User: The target is the PrcB C-terminal domain-containing protein from Methylomonas methanica.

Target sequence: MSAISVILVIFTASDTYASQPDLGAIQHRFVEMGVGVERHHINSEEQWRAFWARFAMSDPPNIDFRNNDILVVLGGTQGSGGYSIHIKDVDSRPHRTVVRLLVCHPPKDSTEVTEVTSPYDVVLAPKLATPIDWITIEGCNQ

Starting minibinder: GMKKYKVDADIDGVIVPLPVEANENYDLDDIVDDIIDVVRDNVDGDKDYTVVVALYDEDGNLLKEKQVEIKKR

Structure prediction before any mutation:
């Protein structure tokens, strides 16, 4: 098995969290506004409404913040497709939470793509201990 | 705040650059172990691998280095 095959296998990513909040109503605004890289721990309705209000006048989906938190990550606005960002692991501990992110880049040999994109990921989590410690590992290829 | 690192994962002689960004108080040994876990989870299980993870600061100073043997599955 070649080293190139190992590289491709290492960075295949999936964001298959069940019951994640639906950002469909606002996600087009990430590109339109040219958002940067952002990491959000949303633990109240007020924080959720403040985040949503940056992008839409509509109400956000209802979330029970007594029992849940939201993690939203924005990968920043990119000049091409092929980028993705994934919340790979949420390791909840009594006095802190570790959130592990993976950022994937388009393959080196991809053709020129002029489509502007803004990758993101979102998960619904149980209430998380603070502080949140983030680690982002970059370099996976699609 | 956040701090950036340069990481090289040497997988049987093939260098894979894996830049890392983490909170500034994130333990460096934990970063290296997280990278090793990523490599372990993603290599083919068809043979043994020797993996050397080298963690550098932004100035190129070596901060940590760890070698592991990942056994055939």
């Amino acid at each position: 098995m070649s080293a190139i095959s190992v590289i491709l296998v290492i960075f295949t990513a999936s964001d298959t969290y069940a019951s994640q909040p639906d950002l469909g109503a606002i996600q087009h605004r990430f590109v339109e506004m040219g958002v940067g890289v952002e990491r959000h721990h949303i633990n109240s309705e007020e924080q959720w409404r403040a985040f949503w209000a940056r992008f839409a006048m509509s109400d956000p989906p209802n979330i029970d913040f007594r029992n849940n938190d939201i993690l939203v990550v924005l990968g920043g606005t990119q000049g091409s497709g092929g980028y993705s960002i994934h919340i790979k692991d949420v390791d909840s501990r009594p006095h802190r939470t570790v959130v592990r992110l993976l950022v994937c880049h388009p393959p080196k040999d991809s053709t020129e793509v002029t489509e502007v994109t803004s990758p993101y990921d979102v998960v619904l989590a149980p209430k998380l201990a603070t502080p949140i410690d983030w680690i982002t590992i970059e370099g996976c290829n699609q | 705040g956040m701090k950036k690192y340069k990481v090289d994962a040497d997988i049987d002689g093939v260098i894979v650059p894996l830049p890392v960004e983490a909170n500034e108080n994130y333990d460096l040994d934990d970063i290296v172990d997280d990278i090793i876990d990523v490599v372990r989870d993603n290599v083919d299980g068809d043979k043994d691998y020797t993996v050397v993870v080298a963690l550098y600061d932004e100035d190129g100073n070596l901060l940590k280095e760890k070698q592991v043997e990942i056994k055939k599955r």

Expert: All structures and binding effects here are computed, and only experiments could confirm them.

User: Binder Pro19, in strand 2, rests against target Glu138 and shares a backbone hydrogen bond with it. Is Pro19Lys a predicted upgrade or downgrade for binding?

Expert: A large predicted upgrade, and it becomes the incumbent. Lys19 keeps the hydrogen bond without forming a salt bridge. Binder Leu18 now reaches target Gly139, and binder Glu21 no longer sits near the like charge of Glu138. Removing the rigid proline may let the two strands pair more comfortably.

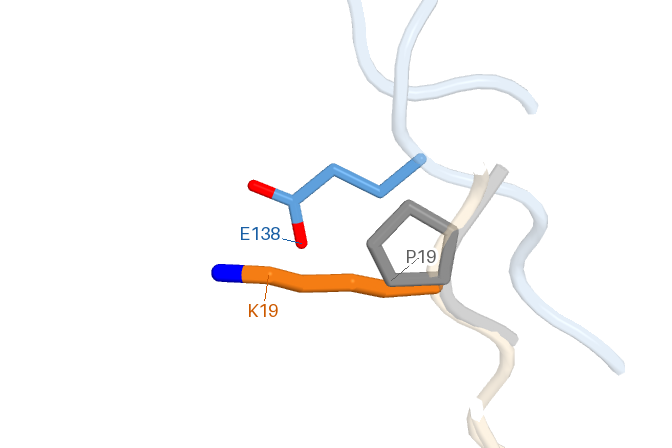
Pro19Lys beside target Glu138, with the old side chain gray, the new one orange and the target residue blue. These views use one predicted model apiece and draw its polar contacts as dashes; only those that persist from model to model count as bonds in the text.

User: Binder Ile15 grazes target Ile4, Ile35 contacts target Ile137, and Asp44 contacts target Val6. Suppose someone swaps in Ile15Asn + Ile35Leu + Asp44Met. Is that an upgrade?

Expert: No, a large predicted downgrade. The variant cannot be placed reliably on the target, so contacts cannot explain the loss, and no single mutation can be blamed.

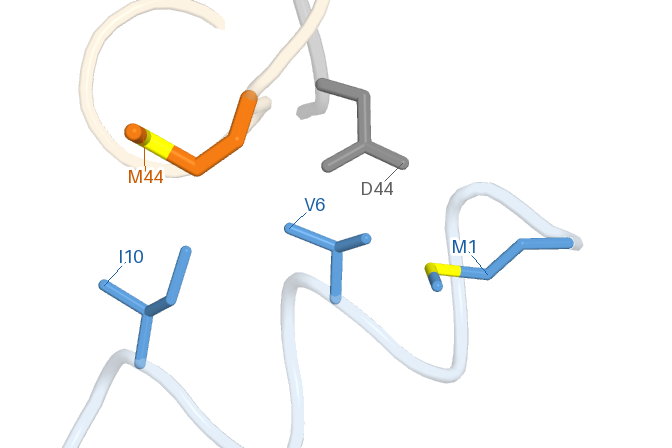
Asp44Met overlaid on the earlier pose, with target Met1, Val6 and Ile10.

User: Binder Lys19 and Asn23 hydrogen-bond to the target backbone at Glu138 and Trp134, respectively, and Val38 in helix 1 touches target Phe11. Rate Lys19Ser + Asn23Asp + Val38Leu.

Expert: Neutral, by prediction, so the incumbent stays. Ser19 keeps the backbone bond, which evidently does not require lysine. Leu38 adds target Ile137, but Asp23 loses the bonds to Trp134, and packing around target Ile135 thins. Gains and losses may cancel.

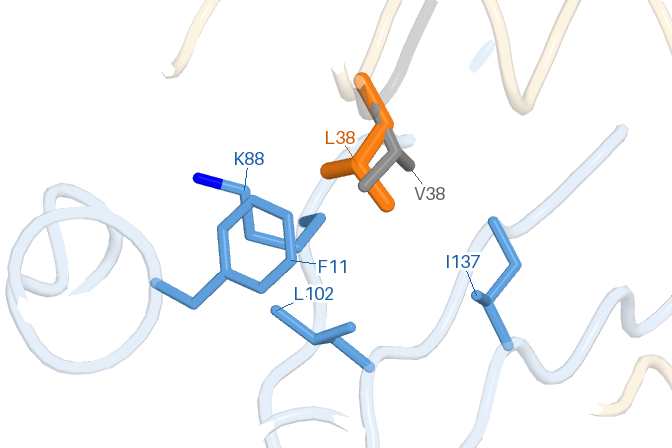
Val38Leu with target Phe11, Lys88, Leu102 and Ile137.

User: Binder Asp44 sits in a loop against target Val6. How does Asp44Pro change binding?

Expert: It erodes predicted binding. Pro44 still meets Val6, but binder Asn42 loses target Phe11 while binder Val14 gains target Ala3. Proline may restrict the loop unfavorably, though these small shifts do not settle the cause.

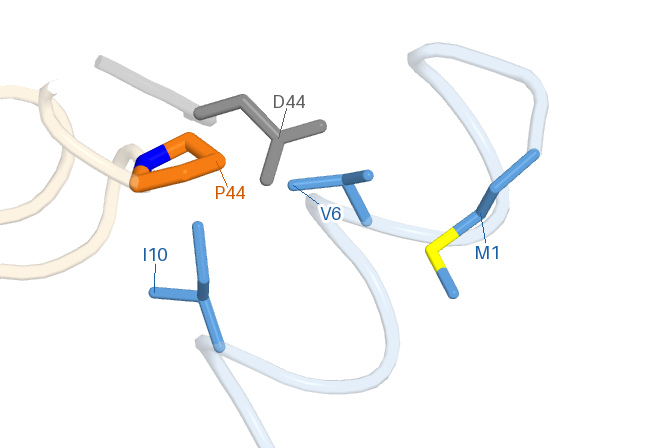
Asp44Pro with target Met1, Val6 and Ile10.

User: Binder Met2 brushes target Arg39 and Trp134, Tyr26 lies against target Val98, Asp133 and Ile135, and Asn42 meets target Ile7, Ile10 and Phe11. Does Met2Asp + Tyr26Trp + Asn42Leu bind more strongly than the incumbent?

Expert: No, predicted binding weakens. Asp2 has no lasting contact, Trp26 loses Asp133, and Leu42 only skims target Cys140. The salt bridge from binder Glu21 to target Arg39 also disappears. Any of these losses could contribute.

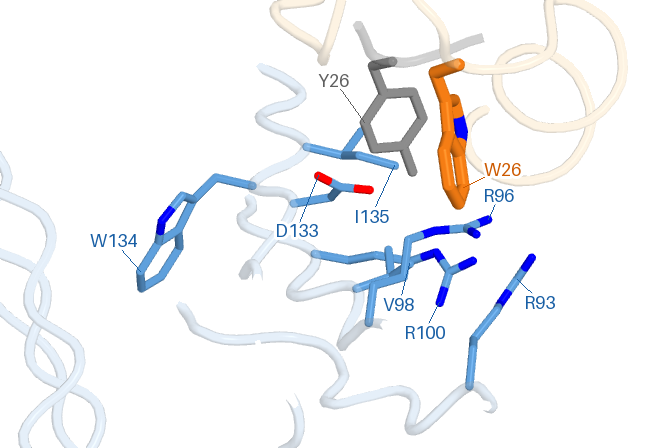
Tyr26Trp with target residues including Val98, Asp133, Trp134 and Ile135.

User: Binder Met2, in strand 1, has only that light contact with target Arg39 and Trp134. Is Met2Phe a gain-of-affinity mutation?

Expert: Yes, predicted affinity improves, and Phe2 joins Lys19 in the incumbent. The ring settles against both target residues. A flat aromatic face probably suits the indole of tryptophan and the guanidinium of arginine better than flexible methionine does.

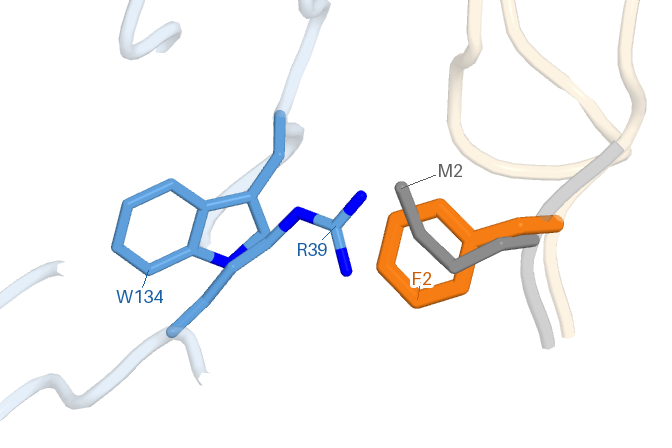
Met2Phe with target Arg39 and Trp134.

User: Binder Phe2 now rests on that pair, Asn42 grazes target Ile10 and Phe11, and Lys71 has no stable partner. Is Phe2Lys + Asn42Asp + Lys71Ile an upgrade or a downgrade?

Expert: A predicted downgrade. Lys2 only brushes target Trp134, Asp42 and Ile71 hold no contact, and binder Glu21 loses its salt bridge to target Arg39. Replacing the ring with a positive charge near arginine is a plausible cause, though this variant does not isolate it.

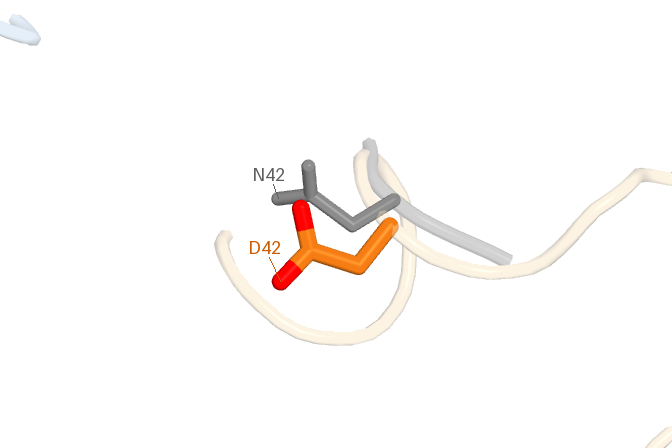
Asn42Asp, with the old binder overlaid on the new pose and no target residue close enough to draw.

User: Binder Lys19 bonds to target Glu138, Asn25 grazes target Asp133, and Asp34 touches target Ile135 and forms a salt bridge with target Arg100. Would swapping in Lys19Ile + Asn25Glu + Asp34Glu be an upgrade?

Expert: No, a large downgrade is predicted. Ile19 keeps the backbone bond, while Glu25 finds no steady partner. Glu34 retains the salt bridge but approaches target Asp89, and binder Asn23 loses its backbone pairing with target Trp134. Charge repulsion and a loosened strand end may both contribute.

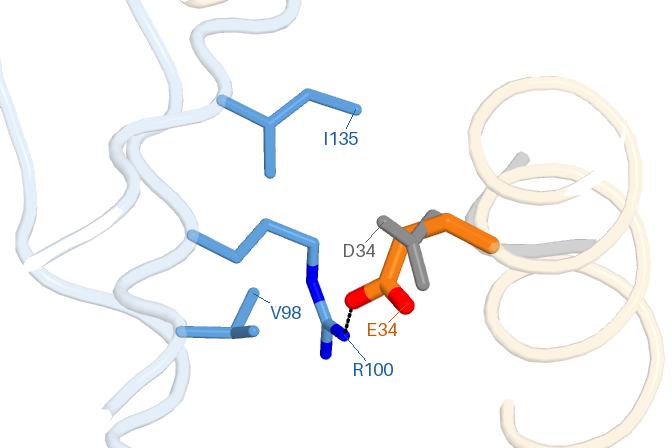
Asp34Glu with target Val98, Arg100 and Ile135.

User: Binder Pro17 skims target Gly139, Asn23 touches target Asp133 and bonds to Trp134, and Val38 meets target Phe11. Rate Pro17His + Asn23Trp + Val38Ile.

Expert: Very harmful, according to the prediction. No dependable bound arrangement emerges, so there are no new contacts to read. Tryptophan might be too bulky for the place asparagine fills, but either other mutation could be responsible.

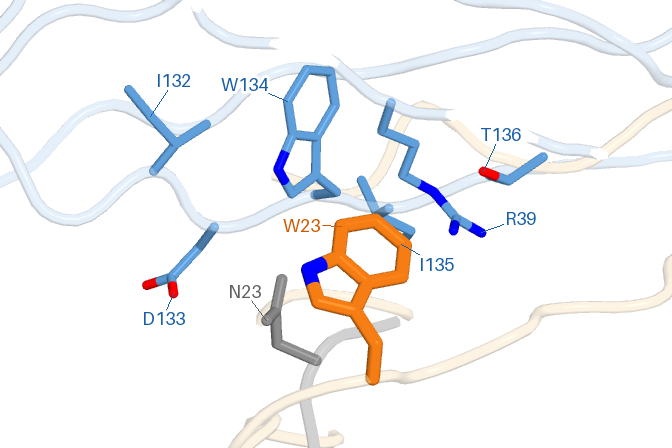
Asn23Trp overlaid on the earlier pose, with target Arg39 and Ile132 through Thr136.

User: Binder Leu18 in strand 2 contacts target Gly139. In helix 1, Ile35 contacts target Ile137 and Asn42 grazes target Ile10 and Phe11. How does Leu18Phe + Ile35Val + Asn42Gln change binding?

Expert: It boosts predicted binding, and all three mutations enter the incumbent. Phe18 reaches Ile137 as well as Gly139, Val35 keeps Ile137, and Gln42 lightly touches target Cys140. Binder Val38 gains target Leu102 and Ile137. The larger ring and smaller valine may together fit better around Ile137, although their separate contributions are unknown.

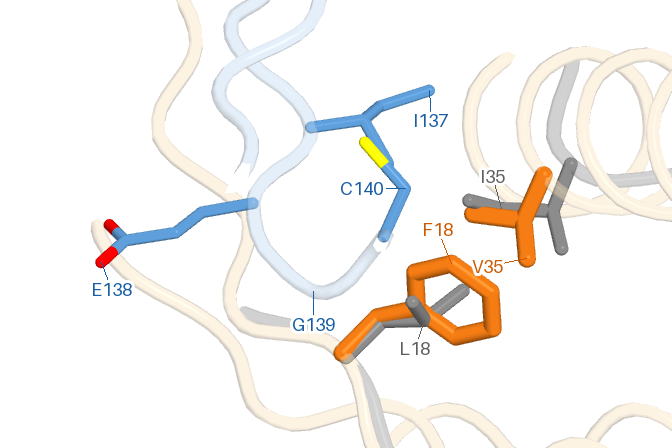
Leu18Phe and Ile35Val with target Ile137, Glu138, Gly139 and Cys140.

User: Binder Ala54, in strand 3, has no persistent target contact. Does Ala54Lys bring about stronger binding?

Expert: No, predicted binding roughly matches the incumbent, which stays. Lys54 does not engage the target either, which probably explains why the added charge matters little.

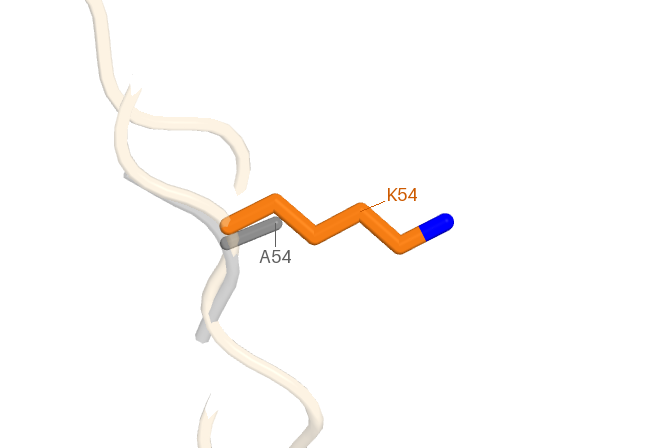
Ala54Lys, with no target residue close enough to draw.

User: Binder Asp41, in helix 1, forms a salt bridge with target Lys88. Is Asp41Glu a gain-of-affinity mutation?

Expert: No, computed affinity is essentially unchanged, and Asp41 stays. Glu41 makes the same bridge, with the flexible lysine presumably accommodating its extra length.

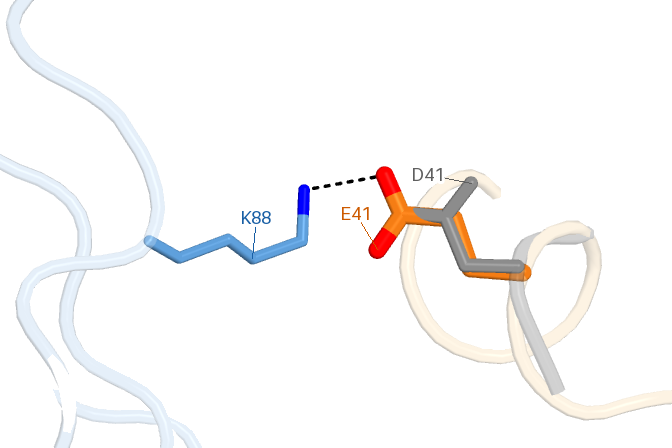
Asp41Glu with target Lys88.

User: Binder Pro17, in strand 2, only brushes target Glu138 and Gly139. Is Pro17Thr an upgrade or a downgrade?

Expert: A large predicted downgrade, leaving the binder without a reliable placement. Proline's faint contacts do not explain this. Its ring may hold the strand in a shape suited to pairing, which could also bear on the earlier variant containing Pro17His.

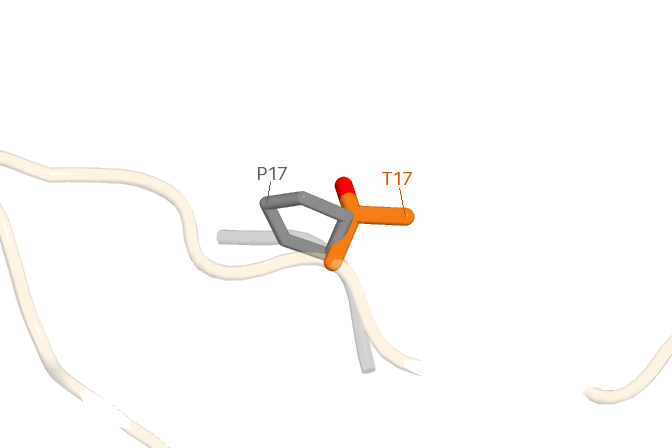
Pro17Thr overlaid on the earlier pose, with no target residue close enough to draw.

User: Suppose Asp41Ile replaces the binder's acidic partner for target Lys88. Is that an upgrade?

Expert: No, the prediction is more of a wash, and the incumbent stays. Ile41 cannot form the salt bridge and scarcely reaches Lys88. Since aspartate, glutamate and isoleucine fare alike, the bridge probably adds little, as is common for charge pairs exposed to water.

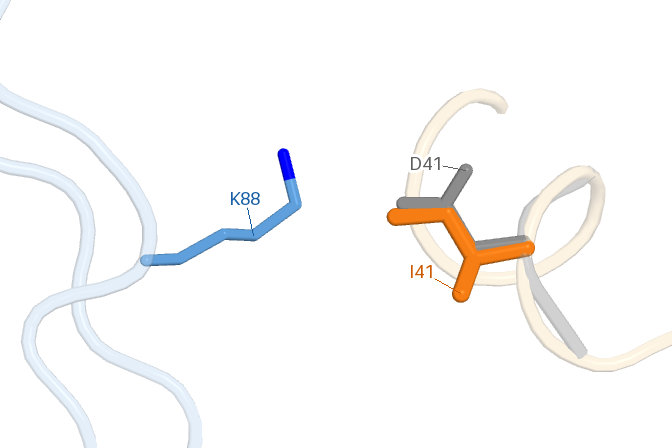
Asp41Ile with target Lys88, the old binder overlaid on the new pose.

User: Binder Thr50, in strand 3, makes no sustained contact with the target. Rate Thr50Ser.

Expert: Expected to be neutral, so Thr50 remains. Serine has no target partner either, and losing a methyl group outside the interface seems to cost little.

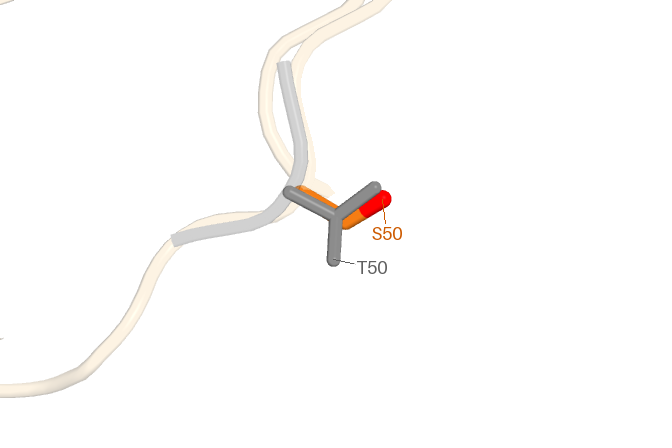
Thr50Ser, with no target residue close enough to draw.

User: Binder Tyr26, in a loop, spans target Val98, Asp133, Trp134 and Ile135. How does Tyr26Leu change binding?

Expert: It erodes predicted binding. Leu26 keeps Asp133 and Ile135 but loses Val98 and Trp134. Hydrophobicity alone seems insufficient here, and tyrosine's length and flat shape probably cover the patch better.

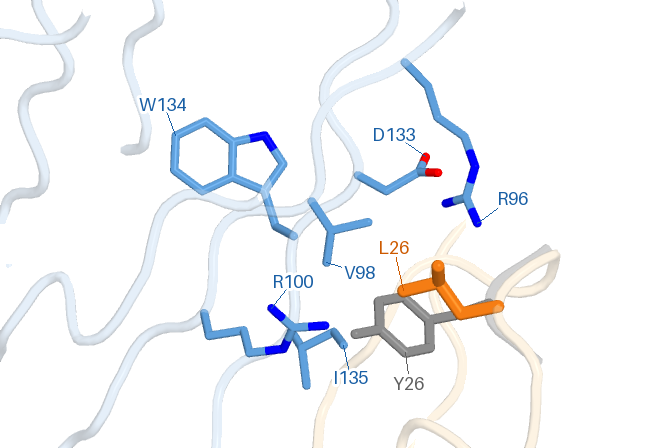
Tyr26Leu with target residues including Val98, Asp133, Trp134 and Ile135.

User: Binder Tyr26 covers that patch, Phe2 lies against target Arg39 and Trp134, and Lys19 bonds to target Glu138. Does Phe2Lys + Lys19Thr + Tyr26Asp bind more strongly than the incumbent?

Expert: No, predicted binding weakens sharply, and the complex is too uncertain to give contacts. Exchanging both aromatic rings near Trp134 for charged groups plausibly removes important packing, though Lys19Thr may also play a part.

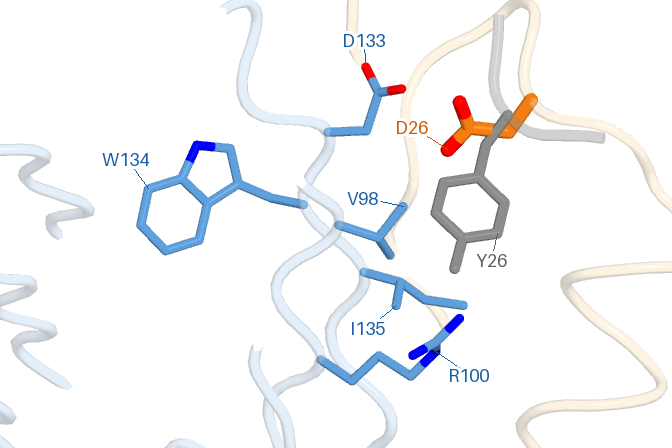
Tyr26Asp overlaid on the earlier pose, with target Val98, Arg100, Asp133, Trp134 and Ile135.

User: Which design comes out best overall?

Expert: The incumbent carrying Met2Phe + Leu18Phe + Pro19Lys + Ile35Val + Asn42Gln. It is predicted to bind far better than the starting design, with a confidently modelled interface.

Final sequence: GFKKYKVDADIDGVIVPFKVEANENYDLDDIVDDVIDVVRDQVDGDKDYTVVVALYDEDGNLLKEKQVEIKKR

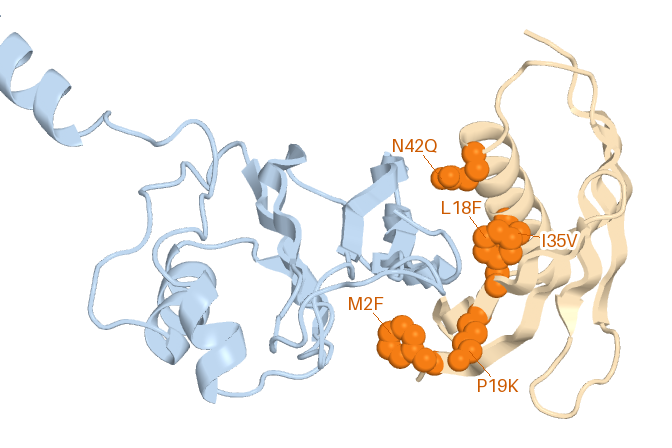
The whole final complex, with the target pale blue, the binder pale orange and side chains that differ from the start as orange spheres.

User: What does this target want from a binder?

Expert: The predictions favor a strand that pairs with the target's own, with binder positions 19, 21 and 23 making backbone hydrogen bonds to target Glu138, Thr136 and Trp134. Proline's value depends on its place: lysine is strongly preferred to it at 19, yet it is strongly preferred to threonine at 17.

Around that strand, they favor close hydrophobic packing. Binder Phe2 covers target Arg39 and Trp134, and binder Tyr26 spans target Val98 and Asp133 through Ile135. Binder Val20, Ala22 and Ile31 gather on target Ile135, while binder Phe18, Val35 and Val38 surround target Ile137.

The favored design also pairs binder Glu21 with target Arg39 and binder Asp34 with target Arg100, though neither bridge is tested alone. The bridge from binder Asp41 looks dispensable, and binder positions 50 and 54 tolerate the mutations tried. The predictions argue against giving up the rings at binder positions 2 and 26 or putting proline at 44, and, more tentatively, against extending an acidic side chain toward target Asp89.